The target was the bacterial sulfur reduction protein DsrE.

Target sequence: MREYRVVLHINETERWQVALGNAVNLLKAVGDQAQVICLANGNAVISYENKETVAAMGELAGKGVVFQACRNSMRKMKENNKIAIDEQGLPDFVQVVPAGILALIEHQQAGYAYVKP

Starting nanobody, numbered sequentially rather than by an antibody scheme: DVQLVESGGGLVQAGGSLGLSCAASGTISRLIYMGWYRQAPGKQREMVATSFKGGSTYYADSAKGRFTISRDNAKNTVYLQMNSLKPEDTAVYYCNYRQTVGLSVVLSYWGQGTQVTVSS

Computed backbone of the complex, before any changes:
């Protein structure tokens, strides 16, 4: 069965809008043949506490888009007071990964195309 | 390793109501999506409603306001209450469960499908 696999790498808050748009466009083009992972590290994890962005993410998660948060980034942003939540406060559709760089390598080795919007 | 048992399809007149259920059993992963998709003849299978283990729910535009997904965590069962049914809702309805294995493998499990037919 043909599949279109992509990992969208987001590391700044302002890039989420483009990344989510890419996921929408891919789903419109190929439906359930798409496998989309959105992996956030760095400052991008801050958006997981933004209610408007989380609502848009959740709609896509309901369509099967996987959302990942780098644990190291969550801890760093919490320690630096840039985010109020910890990983237990993430939206229930967000998967925590131990290290974002390792996840990105593993996704690409598993055949995901890498796109940094 | 995940088995889905669904029930509740049938024939109903337009404007009527129908309830679907889907029980999941087997090994549950870190991330659990349970929900409903449908496929009408000649169309792509489309998401109707999804429920996450933490309680969040999501609906397709065509279902909002008419359909309600709910779940019973103790039974690992999701329900779809369908009200104000229209002939356009006629489709095979599939229960869908999704999980990730490790970081990158996404597994989808599908029920056998149950026919919903809405007569005008």
């Amino acid at each position: 069965m043909r599949e279109y696999r992509v990992v969208l790498h987001i590391n700044e808050t302002e890039r989420w809008q483009v990344a989510l748009g890419n996921a929408v466009n891919l789903l419109k083009a190929v439906g359930d043949q798409a496998q989309v992972i959105c992996l956030a590290n760095g400052n991008a994890v801050i958006s997981y506490e933004n209610k408007e962005t989380v609502a848009a993410m959740g709609e896509l998660a309901g369509k099967g888009v996987v959302f990942q948060a780098c644990r190291n980034s969550m801890r760093k942003m919490k320690e630096n007071n840039k985010i109020a939540i910890d990983e237990q406060g993430l939206p229930d559709f967000v998967q925590v990964v131990p290290a974002g760089i390792l996840a990105l390598i593993e996704h690409q080795q598993a055949g995901y195309a890498y796109v940094k919007p | 390793d995940v088995q889905l048992v669904e029930s509740g399809g049938g024939l109903v007149q337009a404007g009527g109501s129908l309830g679907l259920s889907c029980a999941a059993s087997g090994t549950i992963s870190r991330l659990i999506y349970m929900g409903w998709y449908r496929q009408a003849p000649g169309k792509q299978r489309e998401m109707v409603a999804t429920s996450f283990k933490g309680g969040s729910t999501y609906y397709a535009d065509s279902a909002k306001g008419r359909f309600t997904i709910s779940r019973d965590n103790a039974k690992n069962t999701v329900y779809l209450q369908m009200n104000s049914l229209k002939p356009e809702d006629t489709a095979v309805y599939y229960c869908n469960y999704r999980q990730t294995v490790g970081l990158s493998v996404v597994l989808s499990y599908w029920g056998q499908g149950t026919q919903v037919t809405v007569s005008s």

All structures and outcomes described here were predicted rather than measured, and real binding may differ.

## Mutant 1: R30S and L103S

The mutations R30S and L103S together were predicted to boost binding, and this mutant became the baseline. In the binder's CDR3, L103 had rested against target V97 and A103, with a backbone hydrogen bond to Q68. The serine instead lay against target P98 and hydrogen-bonded to E106, whose carboxylate is a natural partner for a hydroxyl. Binder position 30, in CDR1, made no lasting contact in either form.

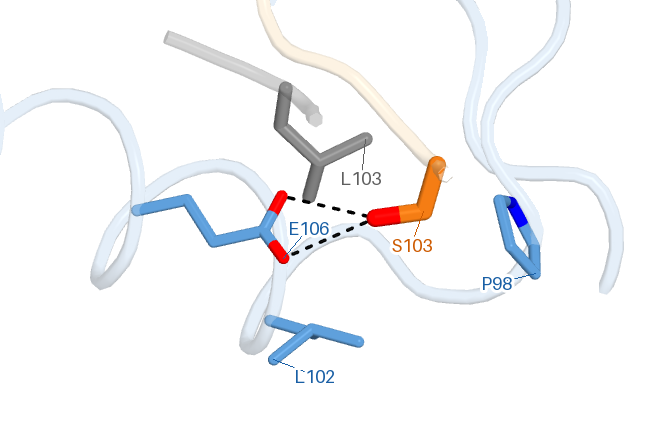
L103S near target P98, L102 and E106, with the old binder laid onto the new pose (old side chain gray, new one orange, target residues blue). Here and below, any dashes link polar atoms that lie close in one sampled model; the discussion ignores those that don't recur across predictions.

## Mutant 2: S30R

With S30R, which restored the original arginine, the modelled interaction got stronger. Neither residue engaged the target consistently, so the contacts did not explain the gain. The mutation was kept, leaving a baseline that differed from the start only by L103S and showing that serine to be favorable on its own.

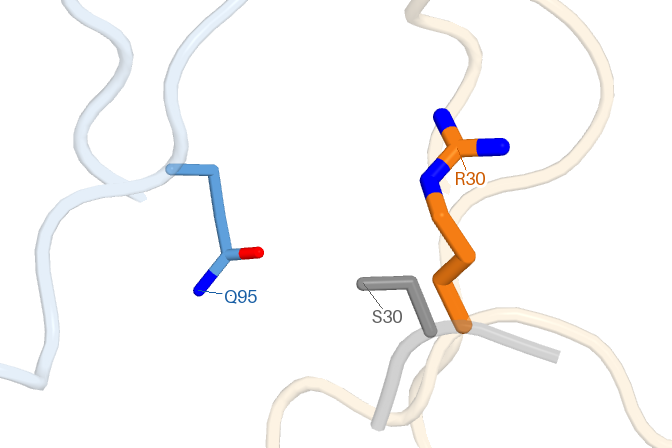
S30R in the binder, shown with target Q95.

## Mutant 3: R98V and L107E

Combining R98V and L107E in CDR3 strengthened the modelled interaction, and both were carried forward. Binder R98 had hydrogen-bonded to the backbone of target G64, whereas valine only grazed Q35 and V66. Binder Y33 now bonded to that backbone and to target R2, which also gained a bond from binder N96. Removing a long, positive side chain may have made room for this network around the target's arginine. Binder position 107 had no persistent contact before or after, but the two mutations were not tested separately.

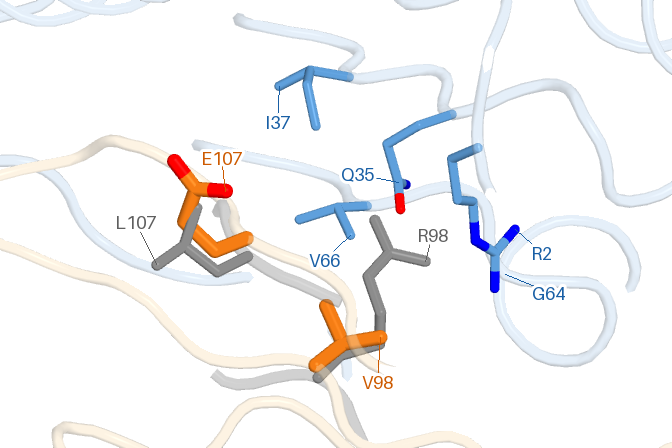
R98V and L107E, with target R2, Q35, I37, G64 and V66.

## Mutant 4: I32T and S104T

I32T with S104T was predicted to diminish binding greatly, so the baseline stood. Binder I32 had packed against target V66 and Q95; threonine kept the V66 contact and hydrogen-bonded to Q95. Binder S104 had nestled against target V97 and A103, bonding to E106 through its hydroxyl and to Q68, E106 and H107 through its backbone. T104 reached target L102 but lost the backbone bond to E106. Its extra methyl may have disturbed a close fit, although either mutation could have been responsible.

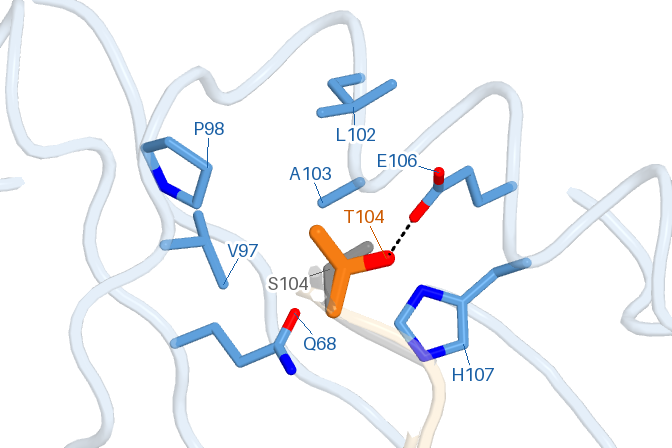
S104T among target Q68, V97, L102, A103, E106 and H107.

## Mutant 5: F52M and S103Y

The pair F52M and S103Y left predicted binding essentially unchanged and was not adopted. In CDR2, methionine preserved the phenylalanine's contact with target F93 but not with A61. Binder Y103 spread across target P98, L102 and E106, bonding to E106 through its backbone instead of its side chain. The broader packing may have offset the losses, which included the bonds from binder Y33 and N96 to target R2.

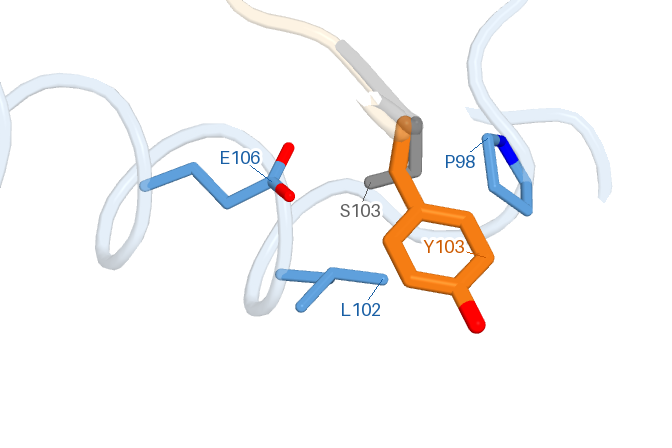
S103Y beside target P98, L102 and E106.

## Mutant 6: I32P

The modelled interaction got weaker with I32P, and isoleucine was retained. Proline still touched target Q95 but no longer reached V66, while the neighboring binder Y33 lost its hydrogen bonds to target R2 and G64. Proline is shorter and restricts the backbone, so it plausibly both reduced nonpolar packing and reshaped this part of CDR1.

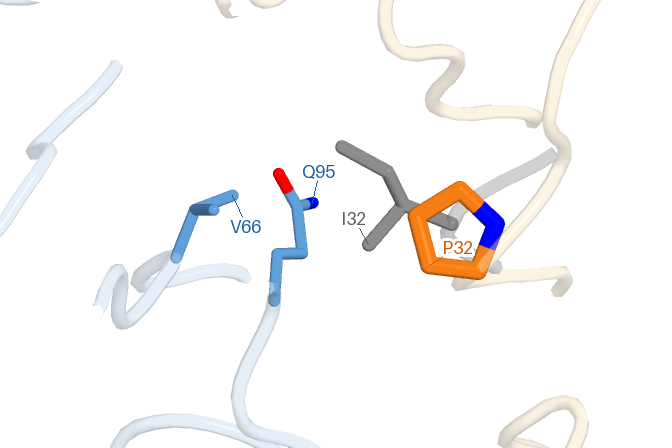
I32P alongside target V66 and Q95.

## Mutant 7: F52H and S104R

A large drop in predicted binding followed F52H and S104R, and neither was kept. Histidine maintained the packing against target A61 and F93 and added a bond to the A61 backbone. Binder R104 formed a salt bridge with target E106 but, like threonine, gave up the backbone bond to it. Binder Y37, M47 and T50 also lost contacts at target G62 and K63. Arginine's bulk may have outweighed its complementary charge, though its effect was not isolated.

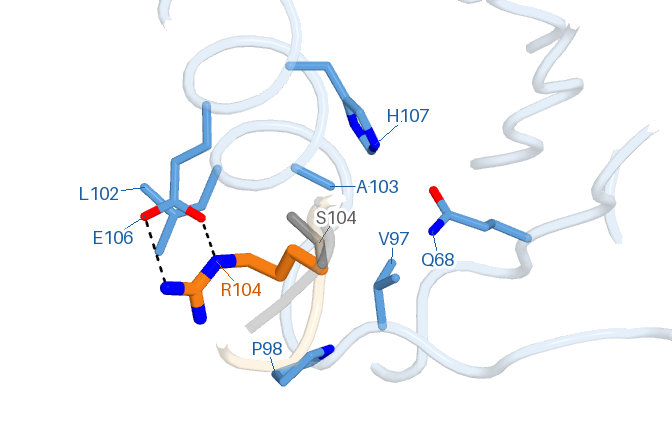
S104R with target Q68, V97, L102, A103, E106 and H107.

## Mutant 8: V106A

V106A alone was predicted to diminish binding and was set aside. This CDR3 valine had packed against target I37 and V66, two nonpolar strand residues. Alanine held the backbone bonds to target H107 and Y112 but lost that packing, and binder S104 lost its bond to H107. The valine side chain therefore appeared to cover a hydrophobic patch and help seat the loop.

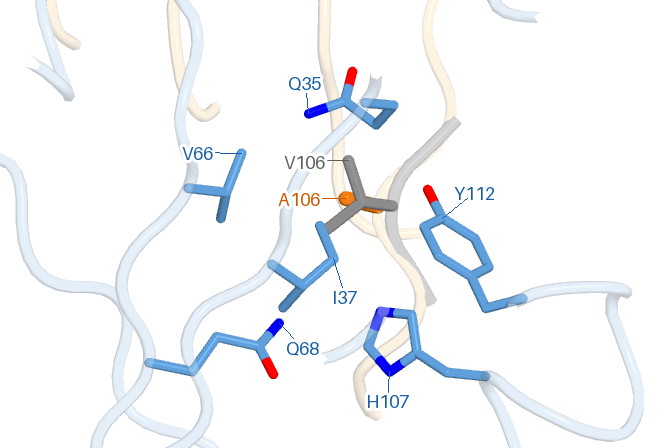
V106A near target I37, V66, H107 and Y112.

## Mutant 9: S103G and S104Q

Together, S103G and S104Q weakened the modelled interaction, so both serines stayed. Glycine gave up the contacts with target P98 and E106. Binder Q104 touched more of the target and hydrogen-bonded to A103 and E106, yet its backbone bond to E106 was missing. A more flexible loop, crowding at binder position 104, or both could have accounted for the decline.

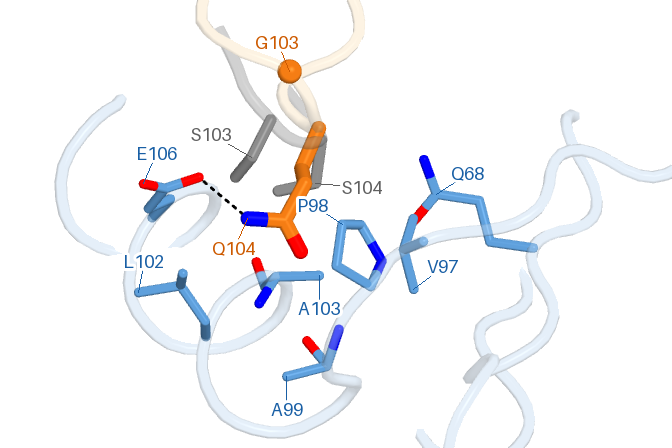
S103G and S104Q, with target Q68, V97, P98, L102, A103 and E106.

## Mutant 10: F52L and S103H

Predicted binding held roughly level with F52L and S103H, and the baseline was unchanged. Leucine contacted target A61 but not F93. Histidine retained the serine's contact with target P98 and a hydrogen bond to E106, while adding packing against L102 and E106. Other contacts were both gained and lost. As in mutant 5, binder position 103 seemed able to accommodate a ring, although opposing effects of the paired mutations could not be excluded.

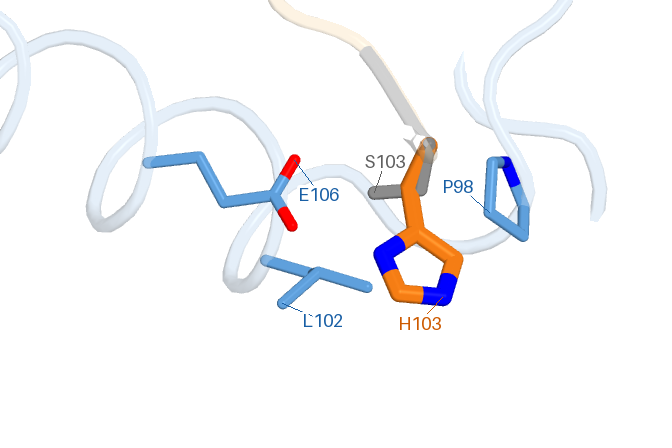
S103H next to target P98, L102 and E106.

## Mutant 11: I32H and Y33E

The modelled interaction became much weaker with I32H and Y33E, and both were discarded. Neither new CDR1 residue held a stable contact, so the packing of I32 against target V66 and Q95 and the bonds of Y33 to target R2 and G64 all disappeared. The pose shifted, and CDR3 lost backbone bonds to target H107. Glutamate might have been expected to pair with target R2, but no such salt bridge appeared.

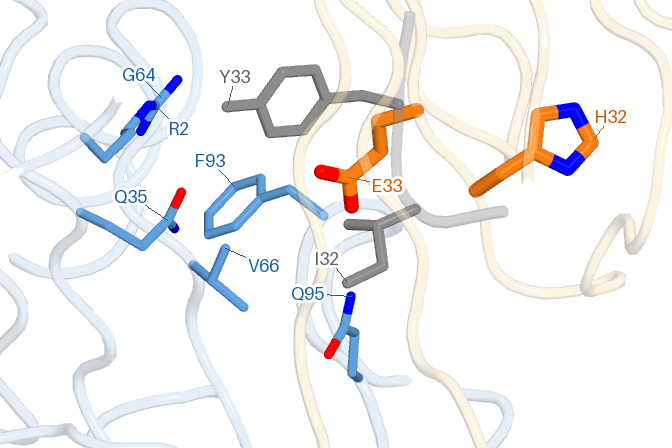
I32H and Y33E, shown with target R2, G64, V66 and Q95.

## Mutant 12: Y33N and V105I

Y33N with V105I made no appreciable difference to predicted binding and was not carried forward. Asparagine lost the tyrosine's contacts with target R2 and G64, while binder I105 extended the valine's packing from target E106 to A110 on the same helix. Either that added packing compensated, or the tyrosine's hydrogen bonds mattered less than the structure suggested.

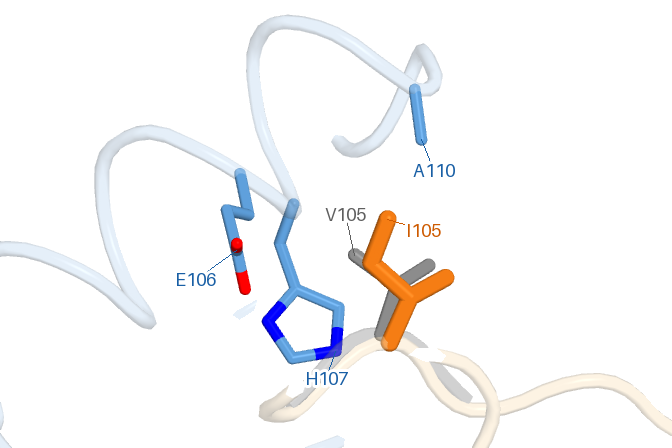
V105I beside target E106, H107 and A110.

## Mutant 13: Y58R and S104L

Y58R and S104L were predicted to diminish binding sharply, leaving the baseline in place. In CDR2, arginine kept the tyrosine's packing against target G58 and G62, adding a bond to the G58 backbone and a salt bridge with E59. Binder L104 gained nonpolar contacts with target P98 and L102 but lacked the serine's hydroxyl bond to E106 and backbone bond to Q68. Those losses suggested leucine as the cause, although this pair alone could not establish it.

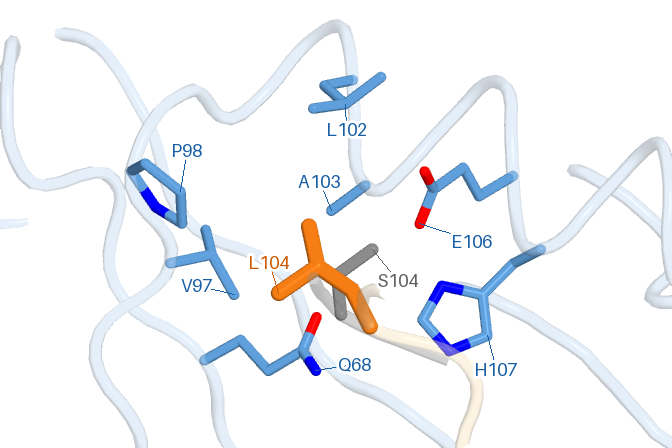
S104L among target Q68, V97, P98, L102, A103 and E106.

## Mutant 14: S104I

On its own, S104I made the modelled interaction weaker and was rejected. Isoleucine packed more widely, reaching target P98 and L102, but lost both the side-chain and backbone bonds to E106. The adjacent binder S103 also came away from target P98. This single mutation supported the inference that a small, hydrogen-bonding residue suited the site better than additional hydrophobic surface.

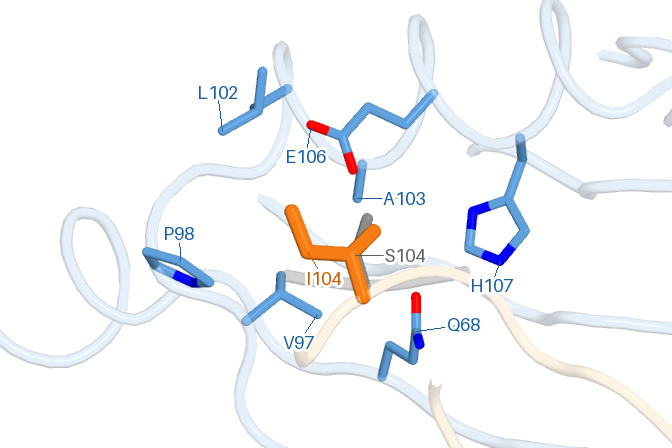
S104I with target V97, P98, L102, A103 and E106.

## Mutant 15: V106D

Predicted binding fell steeply with V106D, so valine remained. Aspartate hydrogen-bonded to target Y112 but lost the packing against I37 and V66 and the backbone bonds to H107 and Y112. Alanine had preserved those backbone bonds and cost less. The larger penalty probably reflected a charge placed against a nonpolar patch, where shedding water is poorly repaid.

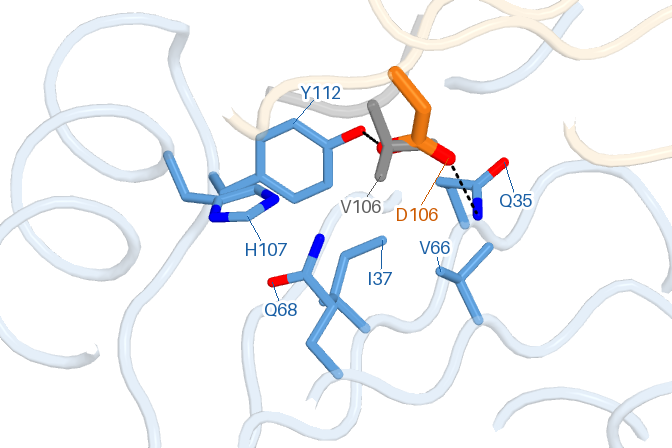
V106D near target I37, V66, H107 and Y112.

## Mutant 16: G55H and S104I

When G55H accompanied S104I, the modelled interaction got far weaker, and neither was adopted. Binder G55 had made a backbone hydrogen bond to target D92, which histidine merely brushed. Isoleucine again lost the bonds to target E106, and this time binder S103 lost its own as well. Because the decline exceeded that of S104I alone, G55H probably added harm, perhaps because this part of CDR2 needed glycine's conformational freedom.

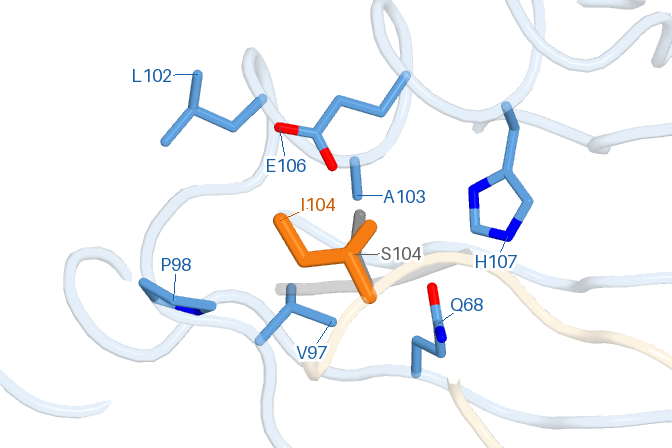
S104I, drawn with target Q68, V97, P98, E106 and H107.

## Mutant 17: Y58R

Y58R by itself left predicted binding about where it was, and tyrosine was retained. Arginine again added a bond to the backbone of target G58 and a salt bridge with E59. These gains may have been cancelled by the loss of bonds from binder Y33 and N96 to target R2, and from binder G55 to target D92. The neutral result pointed to S104L as the main liability in mutant 13.

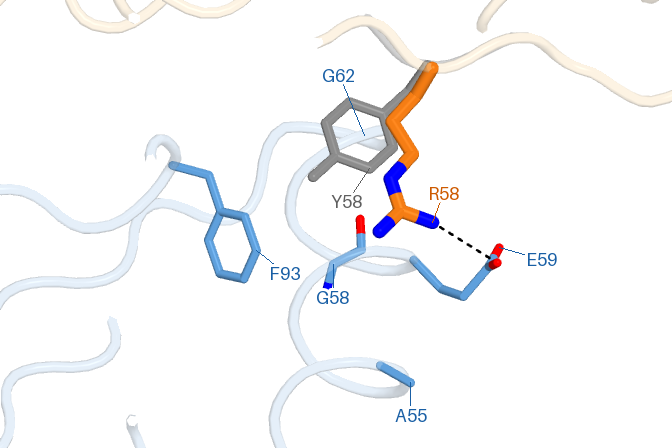
Y58R alongside target G58, E59 and G62.

## Final design and target preferences

The best design was mutant 3, which carried R98V, L103S and L107E and was predicted to bind far more strongly than the starting nanobody.

Final sequence: DVQLVESGGGLVQAGGSLGLSCAASGTISRLIYMGWYRQAPGKQREMVATSFKGGSTYYADSAKGRFTISRDNAKNTVYLQMNSLKPEDTAVYYCNYVQTVGSSVVESYWGQGTQVTVSS

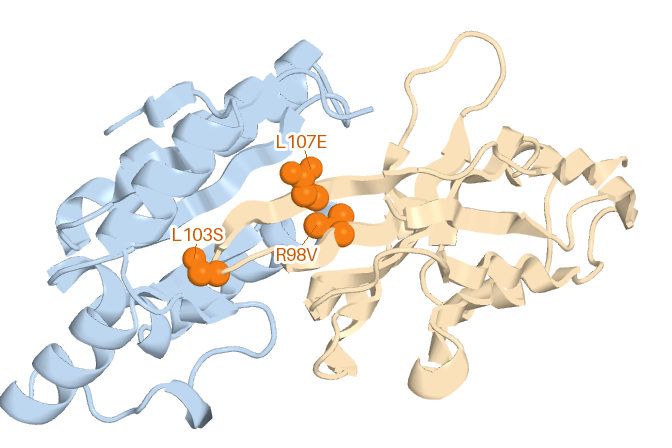
The final complex, with the target pale blue, the binder pale orange and side chains differing from the start as orange spheres.

The predictions favored a CDR3 held to target Q68, E106, H107 and Y112 by backbone hydrogen bonds. At binder position 104 they preferred a small serine bonded to target E106, since every mutant with a larger residue there fared worse. Binder position 106 called for a nonpolar side chain such as valine, large enough to cover target I37 and V66. Serine outperformed leucine at binder position 103, where polar rings also seemed tolerable. Binder V98 and E107 were favored as a pair, and R30 over serine.

Outside CDR3, the predictions supported keeping binder I32 against target V66 and Q95, and probably binder G55 beside target D92. Binder positions 52 and 58 appeared more forgiving. The changes to avoid in the binder were added bulk at 104, truncation or negative charge at 106, proline at 32, and I32H combined with Y33E. New salt bridges or broader packing did not reliably boost predicted binding when existing hydrogen bonds were lost in exchange.